The starting design is a 66-residue minibinder modelled against the molybdopterin synthase sulfur carrier subunit from Pleocyemata. Its first helix lies across the target's strands and neighbouring loops, and its second reaches toward the target's C-terminal tail.

Target sequence: MTEREVSVTVLFFAGARDLAGVERATVTLTASTTPEQLLTEVVRSFGEITNIRDSLIISLNQEYCEPGQGLELSNGDEIAIIPPISGGNIHQ

Starting binder sequence: SNSDALFAYVIQRLEVAITFAAKKGKIDEKEYLEKFAKIMSETKDPDGRIKKVKELLEEVKAAAAQ

Folding the sequences together gives this model.
């Protein structure tokens, strides 16, 4: 059985925006997902961000998503794709 | 270590908060990156860094709420 899909707004910040070529897009995603699976689906439509995907931070409706967090997306949700600020010091 | 994981968590929350507060025009992103850099340069111990980054996160959230 095919999993339920939803239509969400994806916002691309900083280097992700430059690579994606847009600030935002409407994307169809699997509703029951994780940040990692969500990124896999987004990369299918925006393959240019593949090289930086492992560094990206995901937010759902302006709230940080933890690695491995189970997400239940709804139509109209806002997903932000955020590269780390300043690189190494903030990342660790 | 538990300290390293907690620090990474707080930093990632700070990054999200700064991103959206700046998008809303509530803060200057560069100013807050400089505040973060000052914390890292002046505070050596991990627990002190976590405390000060949490304080900076609350400052960003308060500015975003105005």
């Amino acid at each position: 059985m095919t999993e339920r899909e939803v239509s969400v707004t994806v916002l691309f910040f900083a280097g992700a925006r430059d690579l994606a070529g847009v600030e935002r897009a409407t994307v169809t995603l699997t509703a029951s997902t994780t940040p990692e699976q969500l990124l896999t689906e987004v990369v299918r439509s925006f393959g240019e961000i593949t090289n930086i995907r492992d560094s990206l931070i995901i937010s759902l409706n302006q709230e940080y998503c933890e690695p491995g967090q189970g997400l239940e997306l709804s139509n109209g949700d806002e997903i932000a794709i955020i590269p780390p600020i300043s690189g190494g010091n903030i990342h660790q | 270590s538990n300290s390293d994981a907690l620090f990474a968590y707080v930093i990632q929350r700070l990054e999200v908060a700064i991103t959206f507060a700046a998008k809303k025009g509530k803060i200057d992103e560069k100013e807050y990156l400089e505040k973060f850099a000052k914390i890292m340069s002046e505070t050596k111990d991990p627990d002190g860094r976590i405390k000060k980054v949490k304080e900076l996160l609350e400052e960003v959230k308060a500015a975003a709420a105005q």

Along the first helix, binder Y9, Q12, R13 and V16 gather around target Y64, while binder T19, F20 and K23 meet target F13. All structures and binding changes described here are computational predictions, not experimental observations. Each variant makes substitutions in the working design, meaning the best binder so far.

## Positions 20 and 24

Binder F20 rests against target F13, Q62 and A80, and binder K24 hydrogen-bonds to that same Q62. Does F20L/K24Y raise, lower or preserve predicted binding?

It lowers it, and the variant cannot be placed reliably on the target. Losing either the aromatic ring or the lysine's hydrogen bond could be responsible.

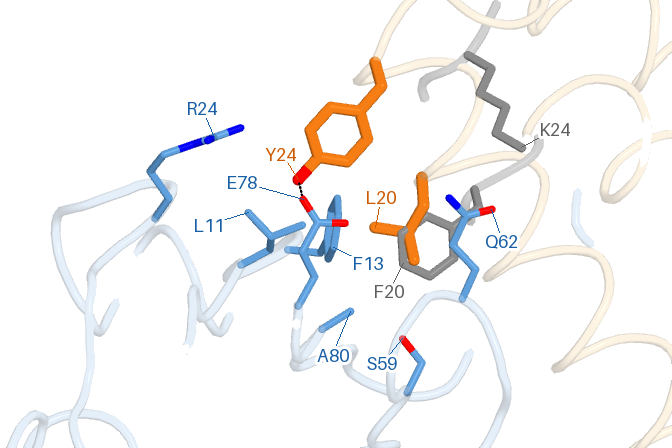
F20L/K24Y is shown with old side chains in gray, new ones in orange, and target residues, including F13, Q62 and A80, in blue. Dashes in these pictures mark polar contacts in a single prediction; a bond that most other predictions lack is treated as absent in the text.

## Positions 11 and 20

I11F/F20W enlarges binder I11, which touches target I90, and binder F20, beside target F13. How does binding fare?

It is predicted to suffer, and no dependable complex emerges. Tryptophan may be too bulky for the site, though the new phenylalanine could also be at fault.

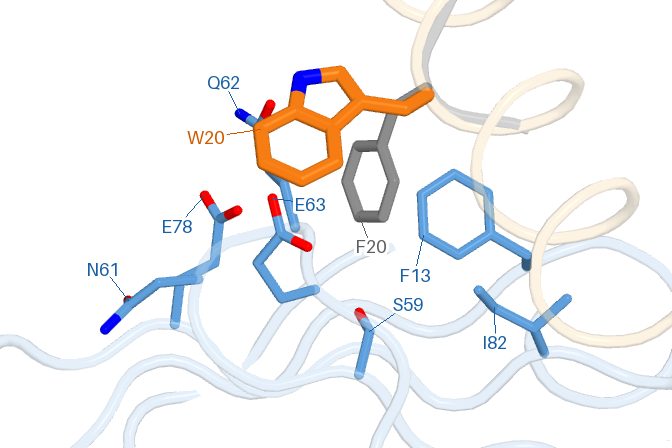
F20W is overlaid on the earlier pose near target F13, Q62 and I82.

## Positions 15 and 36

Binder E15 touches target I57, P84 and I85 and hydrogen-bonds to the I85 backbone, while binder F36 meets target I90. Does the E15K/F36Q variant bind more tightly than the working design?

No, computed binding is weaker, and the binder's position is uncertain. Charge reversal and the loss of a hydrophobic ring are both plausible causes.

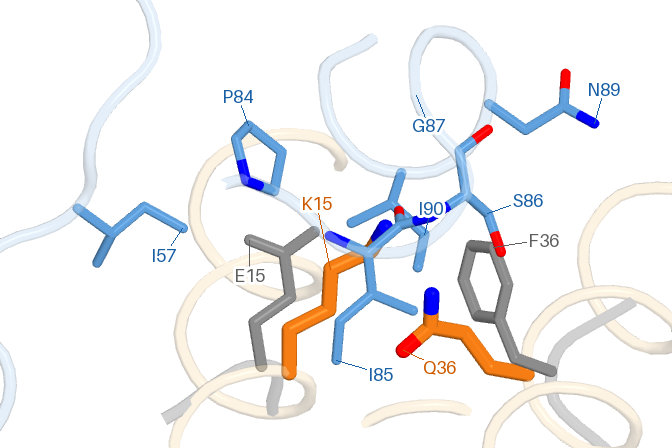
E15K/F36Q is superimposed on the earlier pose beside target I57, I85 and I90.

## Positions 20 and 36

Binder F20 lies against target F13, Q62 and A80, and binder F36 against target I90. Is binding better with F20R/F36W?

No, it is predicted to be worse, with no trustworthy placement. Arginine would bring charge to a largely nonpolar patch, although its effect cannot be separated from tryptophan's.

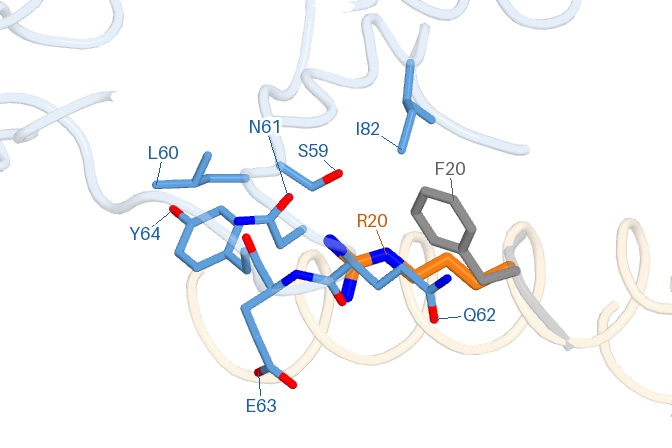
F20R is laid onto the earlier pose near target S59, Q62 and Y64.

## Positions 12 and 33

Binder Q12 contacts target I57 and Y64, hydrogen-bonding to the latter, and binder L33 touches target I85 and I90. True or false: Q12M/L33K strengthens binding?

True, predicted binding improves greatly, and this becomes the working design. M12 keeps both neighbours without the hydrogen bond, while K33 retains only target I85. Methionine may suit the hydrophobic surface, and lysine may suit a partly exposed position, but neither can be credited alone.

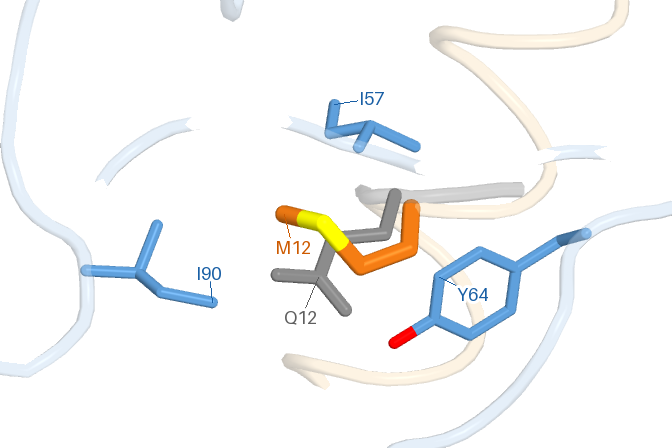
Q12M appears with target I57, Y64 and I90.

## Tryptophan at position 12

Binder M12 now sits against target I57 and Y64. Does M12W raise, lower or preserve binding?

It lowers predicted binding sharply, leaving no reliable pose. A rigid double ring probably needs more room than flexible methionine does.

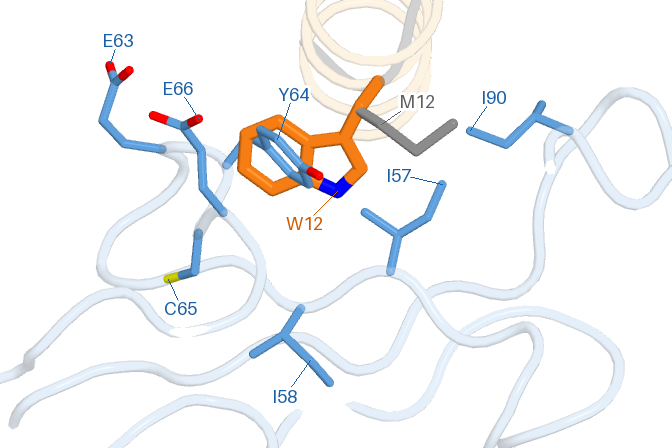
M12W is overlaid on the earlier pose beside target I57 and Y64.

## Positions 12 and 19

M12F/T19Y replaces the same methionine along with binder T19, which touches target F13 and I82. What happens to binding?

It is severely impaired in the prediction, and the new contacts cannot be read with confidence. Either added ring might crowd the helix away from the target.

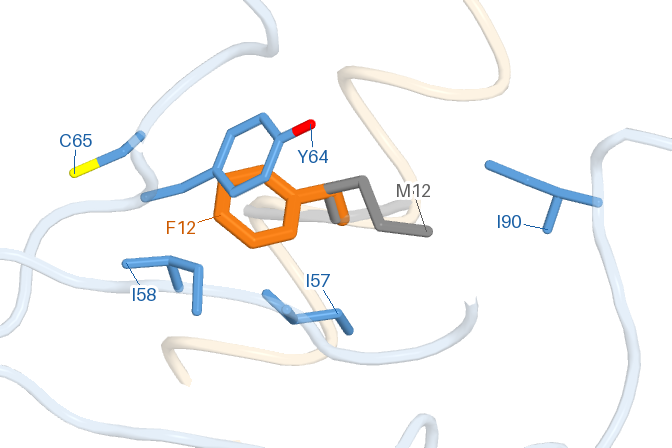
M12F is set onto the earlier pose near target I57, Y64 and I90.

## Positions 15 and 20

Binder E15 still hydrogen-bonds to the backbone of target I85, and binder F20 now touches target L11 as well as F13, Q62 and A80. Does the E15K/F20P variant bind more tightly?

No, modelled binding is far weaker, with no convincing complex. Proline removes the ring and probably disturbs the helix, since it lacks a backbone hydrogen-bond donor. The lysine may add to the cost.

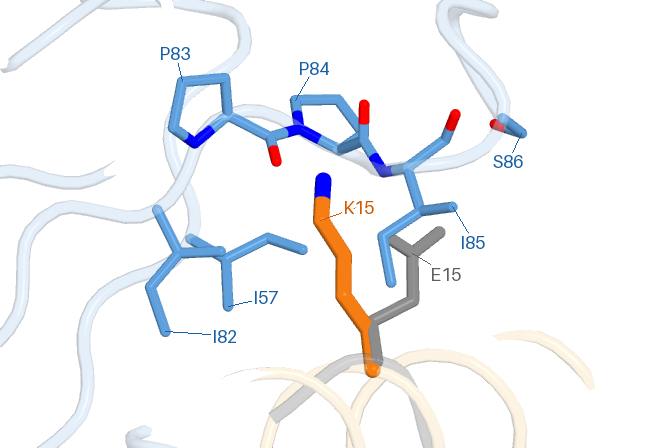
E15K is superimposed on the earlier pose beside target I57, P84 and I85.

## Tyrosine at position 12

M12Y puts a ring with a hydroxyl group where methionine meets target I57 and Y64. Does the binder do better?

No, it is predicted to bind far worse, and its placement is unresolved. All three aromatic residues have now fared badly here, two as single substitutions, which suggests limited space.

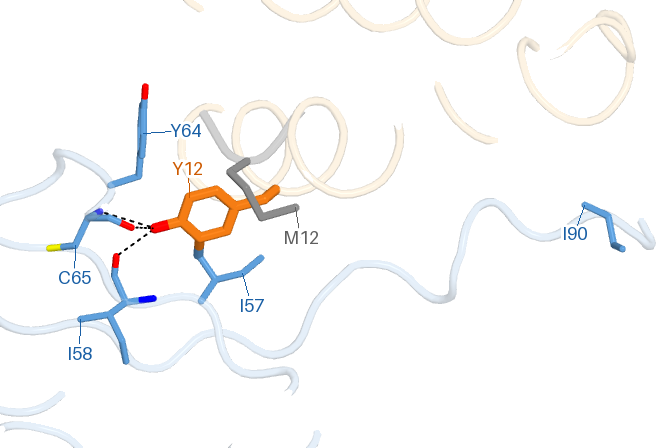
M12Y is shown with target I57, Y64 and I90.

## Positions 9 and 23

Binder Y9 leans on target Y64 and E66, and binder K23 on target F13. True or false: Y9V/K23Q strengthens binding?

False, computed binding is essentially unchanged, so the pair is not kept. Both new residues retain their partners, suggesting that neither original side chain is essential. Binder R13 also gains a salt bridge to target E66, without evident net benefit.

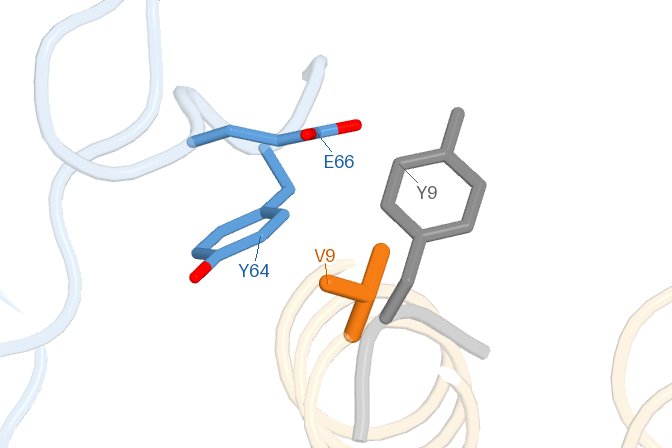
Y9V appears beside target Y64 and E66.

## Alanine at position 15

E15A trims away the glutamate that touches target I57, P84 and I85 and hydrogen-bonds to the I85 backbone. Does this raise, lower or preserve predicted binding?

It raises it, and E15A joins the working design. A15 touches only target I85, but binder L14 and F36 now reach that residue too. Alanine favors helices and may allow closer hydrophobic packing, whereas glutamate's hydrogen bond may not have repaid the cost of partly burying a charge.

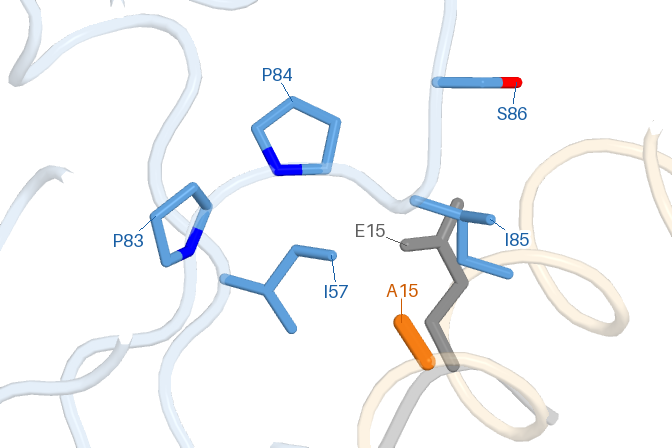
E15A is shown with target I57, P84 and I85.

## Lysine at position 13

Binder R13 lies against target Y64. How does R13K affect binding?

Predicted binding is about the same, and arginine stays. Lysine preserves the contact, presumably because it also offers a long chain with a positive tip.

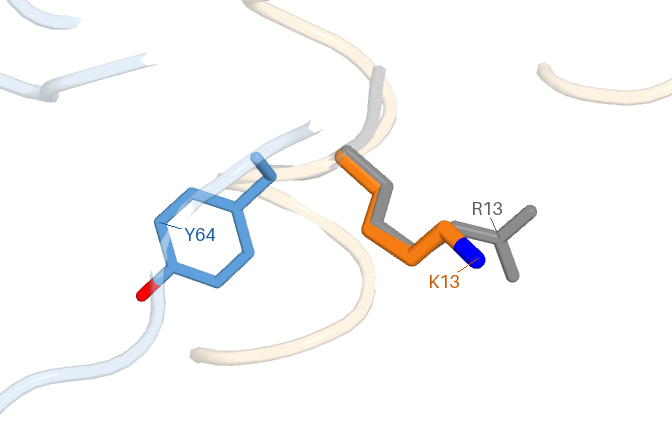
R13K appears next to target Y64.

## Tyrosine at position 36

Binder F36 now rests on target I85. Does the F36Y variant bind more tightly than the working design?

No, modelled binding is essentially unchanged, and F36 is retained. Tyrosine makes the same contact, so its hydroxyl seems to add little.

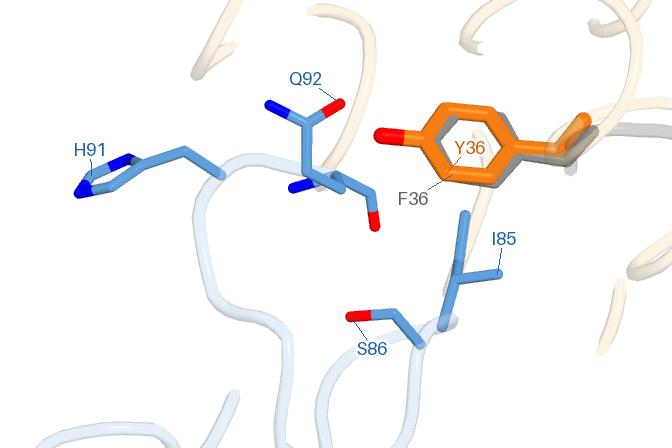
F36Y is shown near target I85, S86 and H91.

## Valine at position 36

F36V exchanges that ring on target I85 for a small branched side chain. Is binding better?

No, it is predicted to be about the same, so the working design stands. Valine still reaches target I85, although binder L14 no longer does. A ring appears dispensable here.

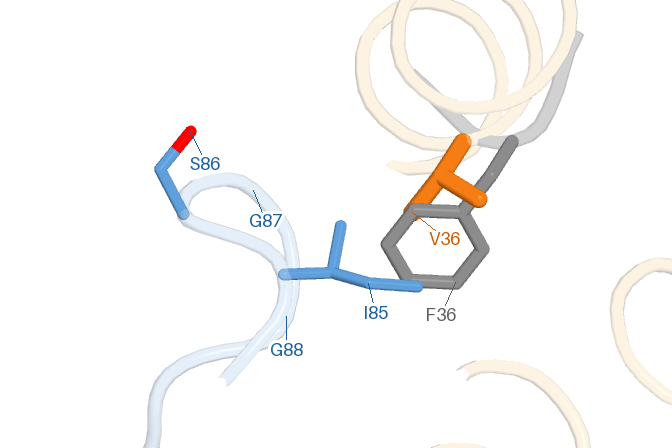
F36V appears with target I85, S86 and G87.

## Methionine at position 20

Binder F20 covers target F13, Q62 and A80. True or false: F20M strengthens binding?

False, predicted binding weakens. M20 keeps target F13 and Q62 but loses A80, while binder K23 picks up target L11. This single substitution suggests that phenylalanine's flat ring fills the site better than a flexible chain.

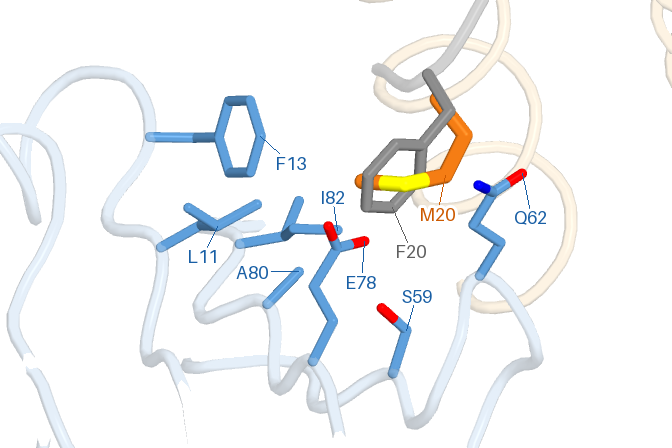
F20M is shown among target L11, F13, Q62 and A80.

## Positions 11 and 12

Binder I11 only grazes target I85, while binder M12 contacts target I57 and Y64. Does I11S/M12S raise, lower or preserve binding?

It raises predicted binding, and both serines are carried forward. Each keeps its predecessor's partners, so the contacts do not explain the gain. A small residue at position 12 fits the idea of a cramped site, but either substitution could be responsible.

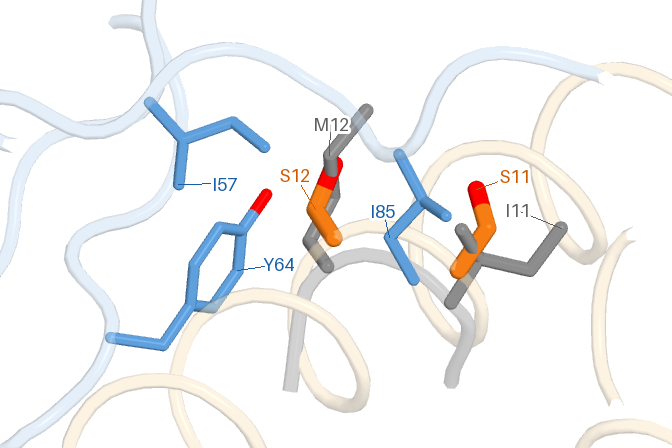
I11S/M12S appears with target I57, Y64 and I85.

## Isoleucine at position 37

Binder A37, in the second helix, makes no consistent contact with the target. What does A37I do to binding?

It greatly impairs predicted binding and leaves the pose in doubt, so alanine stays. The contacts offer no explanation, though a larger branched residue might disturb the binder's own packing or crowd the target's tail.

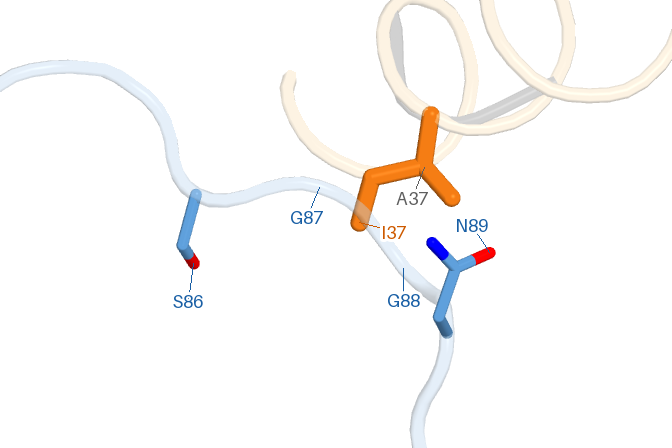
A37I is overlaid on the earlier pose near target S86, G87, G88 and N89.

## The resulting design

The best design overall carries I11S/Q12S/E15A/L33K relative to the start. It is predicted to bind far better, and its interface is modelled with confidence.

Final binder sequence: SNSDALFAYVSSRLAVAITFAAKKGKIDEKEYKEKFAKIMSETKDPDGRIKKVKELLEEVKAAAAQ

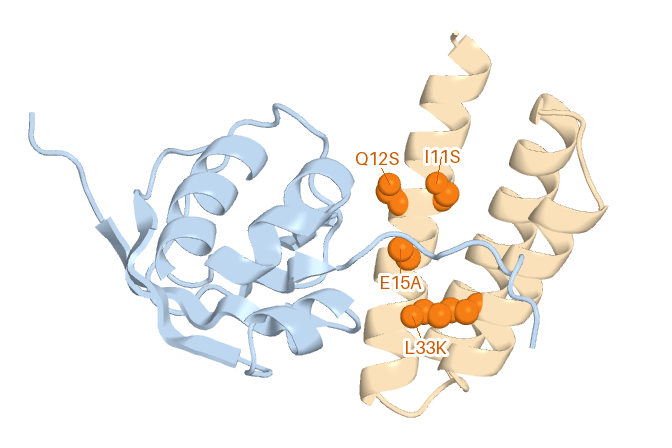
The whole final complex shows the target in pale blue, the binder in pale orange, and side chains that differ from the start as orange spheres.

What, then, does this target want from a binder? The predictions favor a helix that lies close against three patches. At target F13, Q62 and A80, they favor phenylalanine at binder position 20, flanked by T19, K23 and a hydrogen bond from K24. Around target I57 and Y64, they favor a small or flexible residue at binder position 12, with serine doing best when paired with S11. Binder V16, never varied, also sits on target Y64, as do positions 9 and 13, which tolerate valine and lysine respectively.

At target I85, the predictions favor alanine at binder position 15, supported by L14, K33 and a residue at 36 that can be phenylalanine, tyrosine or valine. They argue against aromatic rings at binder position 12, replacing F20, and isoleucine at 37. Lysine at 15 and tyrosine at 19 are also suspect, although each appears only alongside another substitution.